Q: The target is a polymerase nucleotidyl transferase domain-containing protein from Candidatus Lokiarchaeota archaeon.

Target sequence: MKRRKALTTERKSDVIDYLKEFVEQIKIRLELECVILYGSRARGDYQPHSDIDLMVIGNFDKPFFDRADYIYEKYNWNWGMDVLCYTPEEFEVQFKKGVVSALDSIYEGICIYGESFFKKYRDKLKILKSRGLRKDPPVWILPKSMTLD

Starting nanobody, numbered sequentially: QVQLQESGGGLVQAGGSLRLSCAASGHTESLKFMGWFRQAPGKEREFVGAIFLINGFTSYADSVKDRFTISRDNAKNTVYLEMNNLKPEDTAVYYCAAKDRSRYRYNSESGYTYWGQGTQVTVSS

Structure prediction before any mutation:
Amino acid sequence: MKRRKALTTERKSDVIDYLKEFVEQIKIRLELECVILYGSRARGDYQPHSDIDLMVIGNFDKPFFDRADYIYEKYNWNWGMDVLCYTPEEFEVQFKKGVVSALDSIYEGICIYGESFFKKYRDKLKILKSRGLRKDPPVWILPKSMTLD
Amino acid sequence: QVQLQESGGGLVQAGGSLRLSCAASGHTESLKFMGWFRQAPGKEREFVGAIFLINGFTSYADSVKDRFTISRDNAKNTVYLEMNNLKPEDTAVYYCAAKDRSRYRYNSESGYTYWGQGTQVTVSS
Repeated sequence: MKRRKALTTERKSDVIDYLKEFVEQIKIRLELECVILYGSRARGDYQPHSDIDLMVIGNFDKPFFDRADYIYEKYNWNWGMDVLCYTPEEFEVQFKKGVVSALDSIYEGICIYGESFFKKYRDKLKILKSRGLRKDPPVWILPKSMTLD
Repeated sequence: QVQLQESGGGLVQAGGSLRLSCAASGHTESLKFMGWFRQAPGKEREFVGAIFLINGFTSYADSVKDRFTISRDNAKNTVYLEMNNLKPEDTAVYYCAAKDRSRYRYNSESGYTYWGQGTQVTVSS
């Protein structure tokens, strides 16, 4: 029996390389700000059948529920994908609310595109953690204010 | 491994209101979307509206937009469909549906894994 498990690290590296090319494809029609691989595939604690979790932040002109169709149309990797598509303003709202997917994407994510946006939120997260933000898996414990004035 | 139970259907006069409930039980923590579909006699089942459980965003079919509202009570694992200004053409069996994947085919019944048995809504003229 051939060992498949010896390729686990290569598969994460392989999907990151794929996603960089994928971003170049979707940029043809989408004005992107940031793309982040997060979730179990980014953490390394995935099951063999786990989907990838992808955060796509950009200047979308469609309603939230209609944004993913183009992303899925162009996606052709072997693993399934769960994608969230936000405008920068919508992502800010989700982050301020402490929504788990928004916090996880910044906390554990691997930035595929848009490093300056990603670093801005990494810096915000550091400040919030000094004020009491912490992850108690699977939830986040929020400080009194998520606002950084 | 998820069970959905609709309630709140009934007979109402045109212009009236009803609130449907969909209680979810079993392994509900993995659910990503909950939606409402309806089927009138002799017609195909059609999308009514959905809520994305992660962020609370909602979407509605054009025919019910501005009249129907979806909300949730996370403490009870329950989603509601508040139907206002009901019309005879809203008469149908209403189904609650749920899915555990973030596929953005939120308005297609083929995208939903779990279904309730349906509750009848009848709007008299």

A: All structures and binding outcomes here are computed predictions, and none has been measured.

Q: How does the binder mutation N55W, in CDR2, affect the thermodynamic favourability of binding?

A: It is predicted to go down. N55 lies against target F64 and hydrogen-bonds to target Y86, whereas tryptophan cannot be placed reliably and may be too bulky. The starting design remains the current lead.

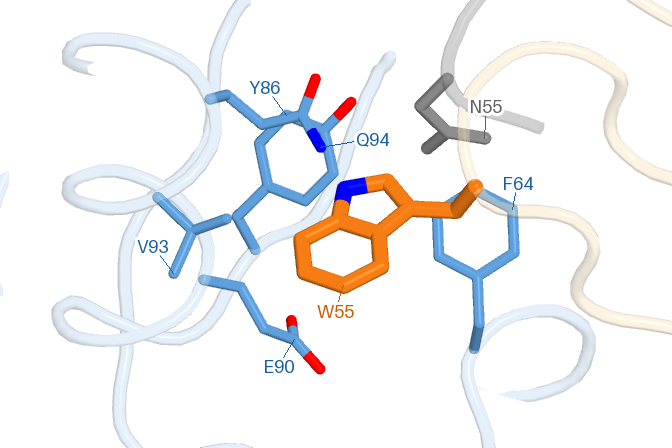
N55W near target F64 and Y86, with the old side chain gray, the new one orange and target residues blue. Each close-up shows one of several predicted models, with close polar atoms joined by dashes; the text follows the consensus of the predictions, so the two can differ.

Q: Would Y106D, in CDR3, tighten or loosen the grip on the target?

A: Neither, the model suggests, so it is not kept. Aspartate still touches target F65 but loses tyrosine's hydrogen bond to target D66, and binder Y104 leaves target Y72. A new salt bridge from binder R105 to target D69 may compensate.

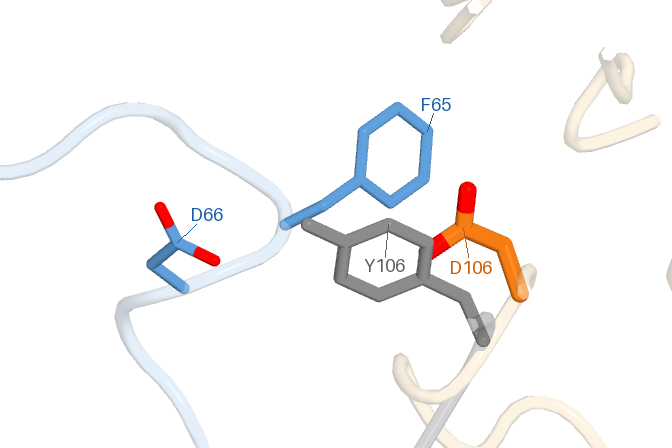
Y106D beside target F65 and D66.

Q: Does S59M, in CDR2, damage the interface?

A: No, predicted binding holds, though the mutation is not adopted. Methionine rests on target F65 as serine does, gaining no new partner. Binder R101 and Y106 lose their bonds to target D51 and D66, respectively, at little apparent cost.

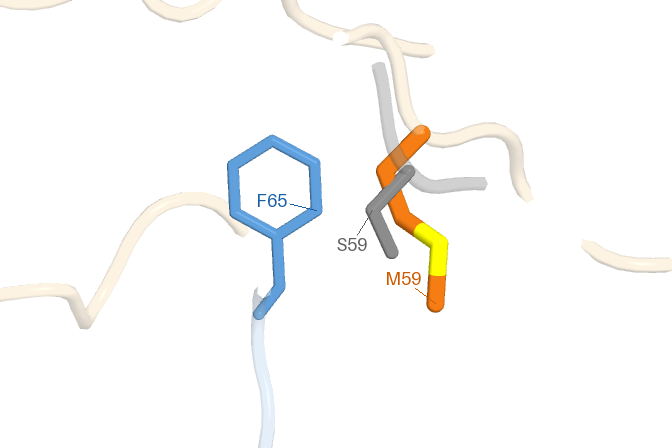
S59M beside target F65.

Q: What does A50V, in CDR2, do to the favourability of binding?

A: It goes up in the prediction, making this the current lead. Alanine only grazes target F65, while valine sits against the ring, probably burying more hydrophobic surface. Binder R103 also replaces Y104 against target Y72, and binder R101 loses its bridge to target D51.

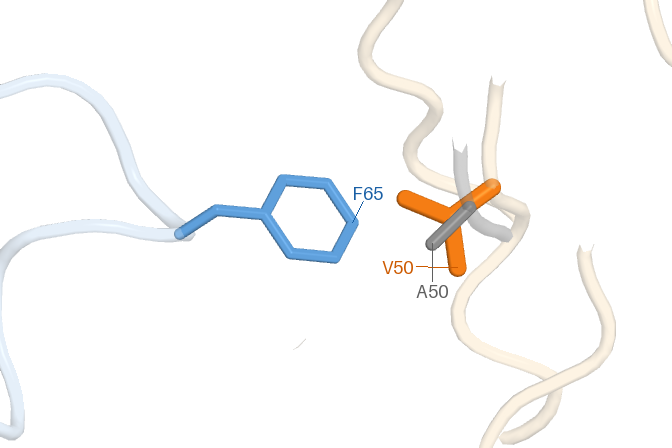
A50V beside target F65.

Q: Would F57Y, in CDR2, tighten or loosen the grip?

A: Probably neither, by the prediction, so F57 stays. Both rings contact target F64, F65 and Y86. The added hydroxyl bonds to target Q94, but may simply be trading away an equally good bond to water.

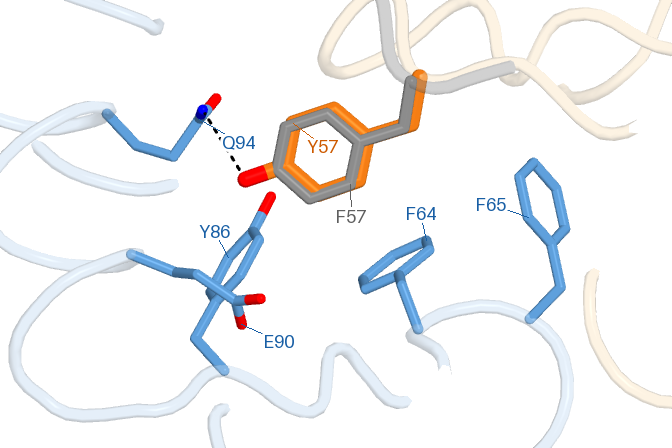
F57Y among target F64, F65, Y86 and Q94.

Q: Can you tell me whether S59Y harms the interface?

A: Yes, binding is expected to suffer, and serine stays. Either residue touches target F65, so the contacts leave this unexplained. Since methionine is tolerated, a broad, rigid ring may be the difficulty.

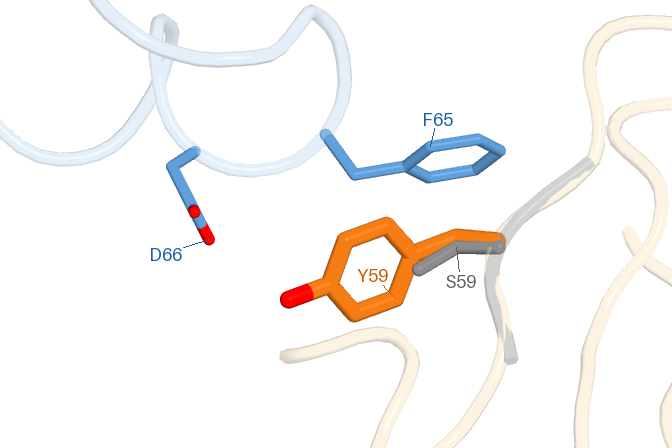
S59Y near target F65 and D66.

Q: How does favourability respond to I54E, in CDR2?

A: The model has it rising, and this becomes the current lead. Isoleucine only brushes target L84, V99 and S101. Glutamate settles against V99 and S101 and hydrogen-bonds to the latter, plausibly adding an anchor. Binder R101 and R103 also gain salt bridges to target D51, while binder F57 slips off target F65 and Y86.

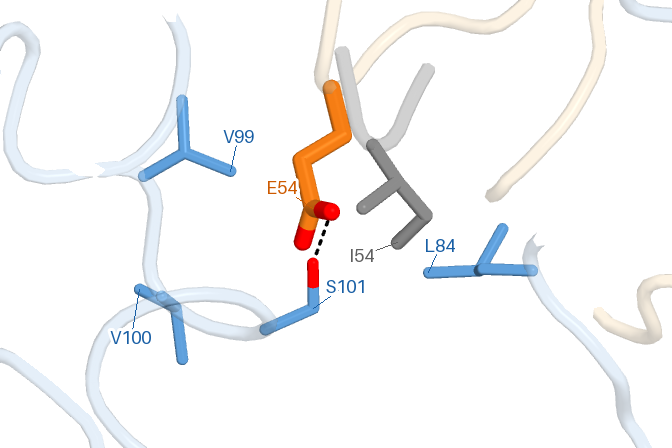
I54E near target L84, V99 and S101.

Q: On this lead, would Y106D tighten or loosen the grip?

A: Loosen it, the prediction says, so tyrosine stays. Y106 contacts target F65 and bonds to D66, but aspartate now finds no lasting partner, and binder R103 loses its bridge to target D51. The earlier R105 bridge does not appear, which may explain the different outcome.

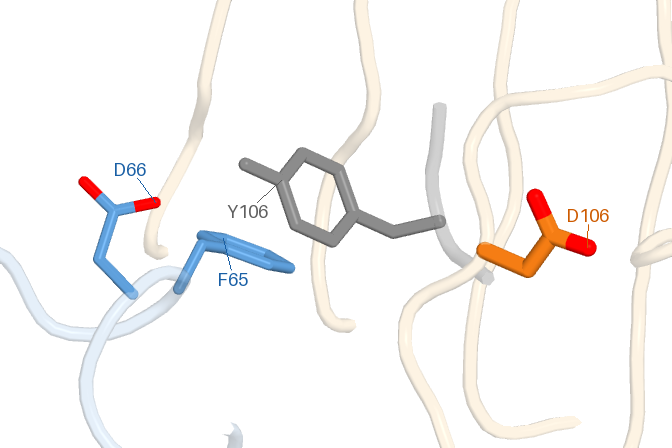
Y106D near target F65 and D66.

Q: Does V50W+N55F+Y104W damage the interface?

A: Yes, predicted binding suffers badly, and all three are dropped. W50 still touches target F65. F55 trades the hydrogen bond to target Y86 for contacts with E90, V93 and Q94. In CDR3, W104 keeps target Y72 and adds a bond to D69, while binder Y106 loses its bond to target D66. Crowding is plausible, but no single mutation can be blamed.

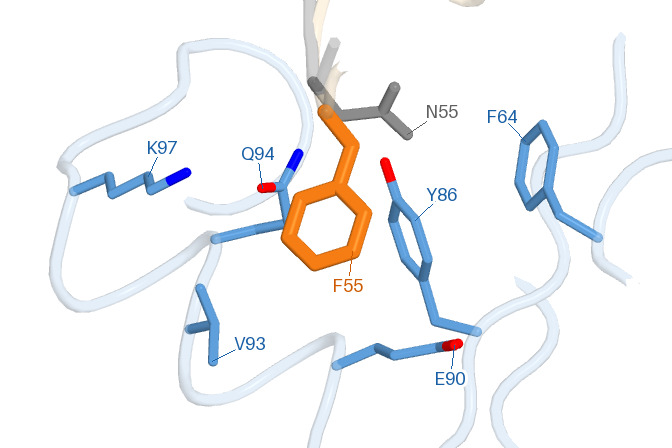
N55F near target Y86, E90, V93 and Q94.

Q: How is the favourability of binding affected by E54Y?

A: It falls sharply in the model, so glutamate stays. Tyrosine touches target S101 but gives up both the hydrogen bond and the contact with V99. Its ring apparently cannot stand in for a flexible chain tipped with a carboxylate.

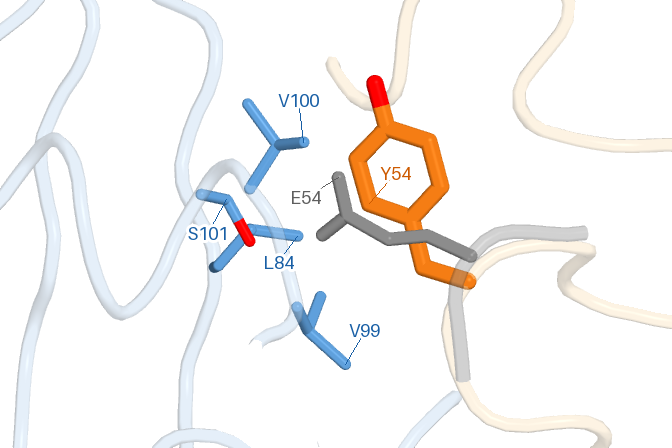
E54Y near target V99 and S101.

Q: Would F33L+N55L+R103K make the grip tighter or looser?

A: Much looser, as computed, and the set is discarded. L33, in CDR1, still meets target F65. L55 touches target Y86 and Q94 but cannot hydrogen-bond through its side chain. K103 gives up arginine's bridge to target D51, lying against F64, F65 and L84 and bonding to the V83 backbone. Burying that charge could be costly, though the three effects cannot be separated.

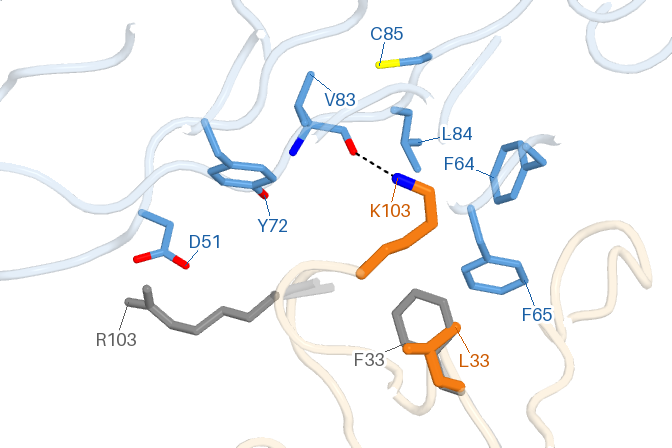
R103K and F33L with target D51, F64, F65, V83 and L84.

Q: Is the interface harmed by I51P, in CDR2?

A: Yes, modelled binding weakens, so isoleucine stays. Both residues hardly reach target F65, so contacts offer no explanation. Proline may distort the strand that supports binder V50 and F52.

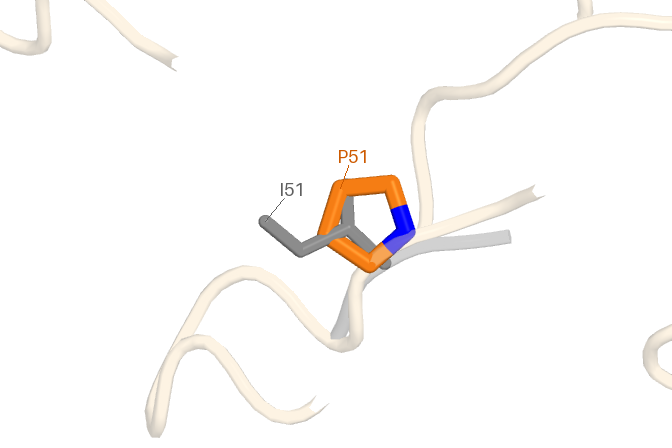
I51P, with no target residue close enough to be drawn.

Q: What happens to favourability with E54D?

A: It is predicted to drop, and the lead is unchanged. Aspartate keeps the charge but is one carbon shorter, merely skimming target Q94, V99 and S101 without the hydrogen bond. Reach seems to matter here.

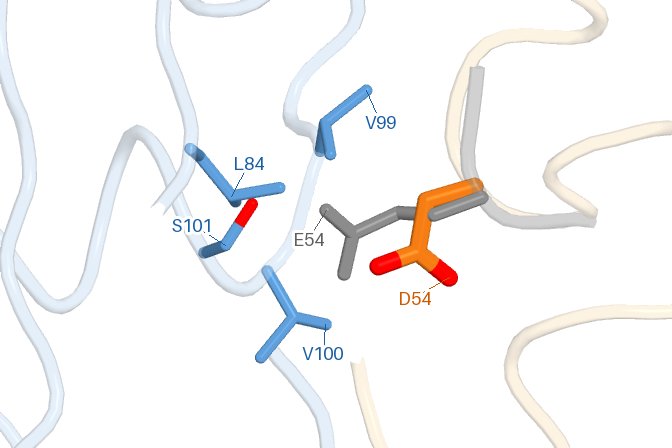
E54D near target V99 and S101.

Q: Would S102G, in CDR3, tighten or loosen the grip?

A: Tighten it, according to the model, giving a new current lead. Serine hydrogen-bonds to target D82, and glycine does so through its backbone, perhaps letting the loop settle more comfortably. Binder R101 gains a salt bridge to target D53 as R103 loses its bridge to D51.

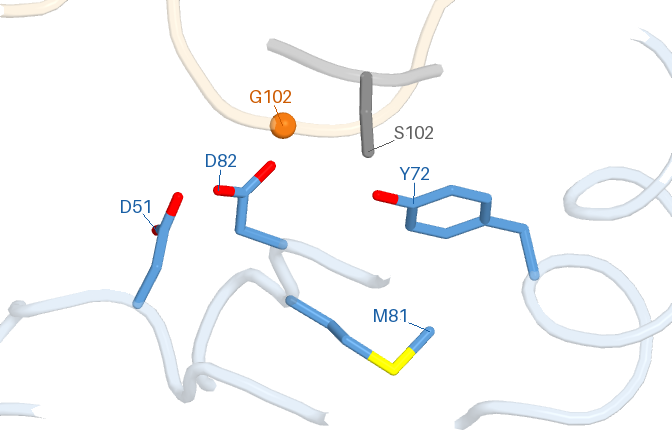
S102G near target D51 and D82, with the old binder laid onto the new pose.

Q: Does Y106V damage the interface?

A: Yes, binding is predicted to suffer, so Y106 remains. Valine keeps target F65 but loses the contact and hydrogen bond with D66, probably for want of length and a hydroxyl. Binder R101 also loses its bridges to target D53 and D82, although Y104 regains target Y72.

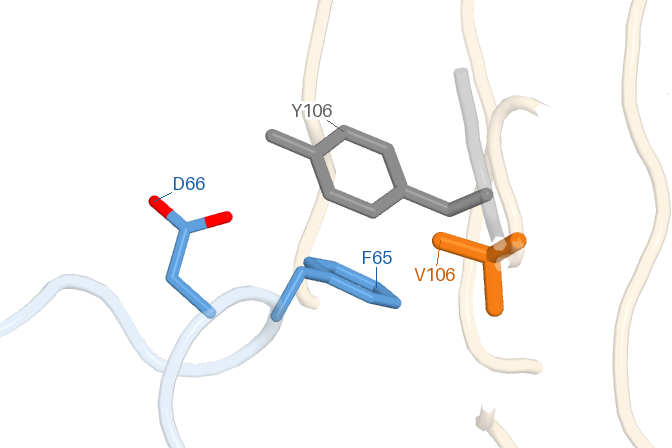
Y106V near target F65 and D66.

Q: How does V50S affect the favourability of binding?

A: The computed favourability goes down, and valine stays. Serine loses most of the contact with target F65, and its hydroxyl is probably a poor match for that hydrophobic ring. Binder R101 also lets go of target D53.

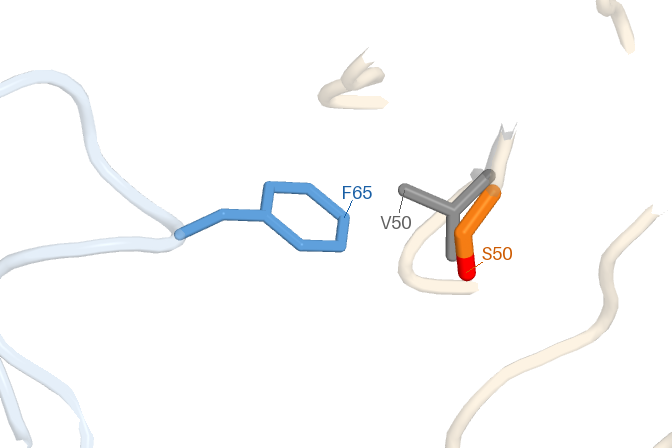
V50S beside target F65.

Q: Would V50A+D100G+R101G tighten or loosen the grip?

A: Tighten it, the model predicts, and this is now the current lead. A50 keeps valine's contact with target F65, and CDR3 position 100 has no stable partner either way. The bridges from binder R101 to target D53 and D82 disappear, as does that from binder K32 to D82. However, binder Y104 gains target F64 and F65 and a hydrogen bond to the V83 backbone. Three consecutive glycines may let that ring seat better, though this step isolates no single mutation.

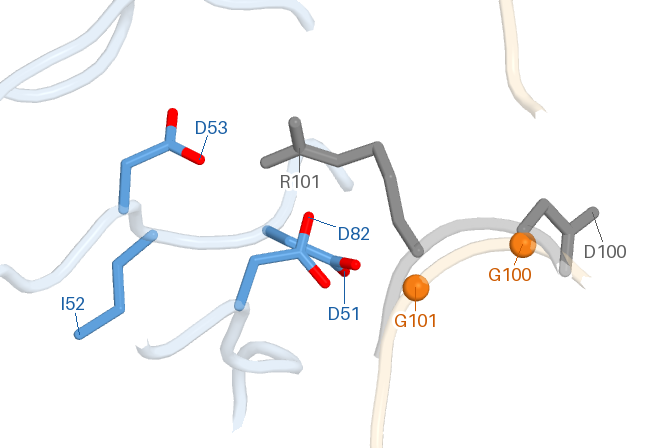
R101G and D100G near target D51, D53 and D82.

Q: Can you tell me whether G101D harms the interface?

A: Yes, predicted binding suffers greatly, so glycine stays. Both residues only skim target D82, but aspartate may repel it or restrict the loop. Binder K32 regains its bridge to D82, yet binder A50, N55 and F57 lose contact with target F65, F64 and Y86, respectively.

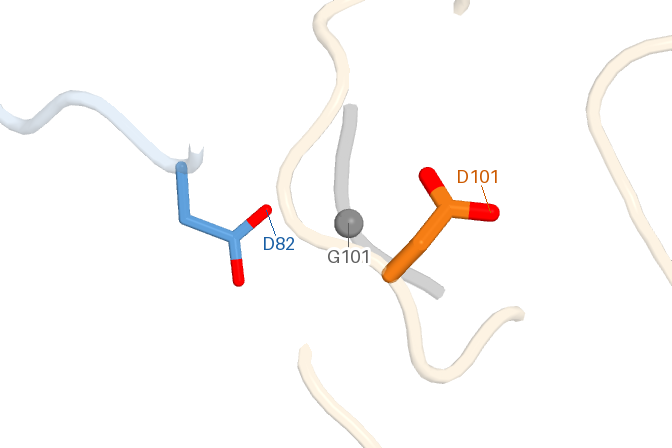
G101D beside target D82.

Q: Which design is best overall?

A: The one carrying I54E+D100G+R101G+S102G, with position 50 back at alanine. It is predicted to bind far better than the start, with a confidently modelled interface.

Final sequence: QVQLQESGGGLVQAGGSLRLSCAASGHTESLKFMGWFRQAPGKEREFVGAIFLENGFTSYADSVKDRFTISRDNAKNTVYLEMNNLKPEDTAVYYCAAKGGGRYRYNSESGYTYWGQGTQVTVSS

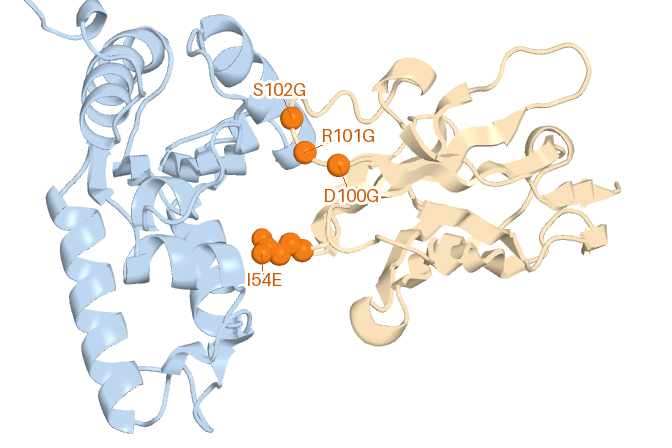
The final complex, with the target pale blue, the binder pale orange and side chains that differ from the start as orange spheres.

Q: What does this target want from a binder?

A: The predictions favor covering its aromatic pair, F64 and F65. Binder F33, F52, F57, Y104 and Y106 supply the rings, and position 50 suits a small hydrophobic residue, alanine or valine. Hydrogen bonds surround this core, from binder E54 to target S101, N55 to Y86, Y106 to D66, and Y104 to the V83 backbone. Glycines at binder 100 to 102 are favored, with the G102 backbone bonding to target Y72 and D82. Salt bridges to the target's aspartates appear dispensable.

The predictions argue against aspartate or tyrosine at binder 54, aspartate at 101, serine at 50, proline at 51, tyrosine at 59, and aspartate or valine at 106. Every design replacing N55 with a larger hydrophobic residue also fares worse, although only tryptophan is tried alone.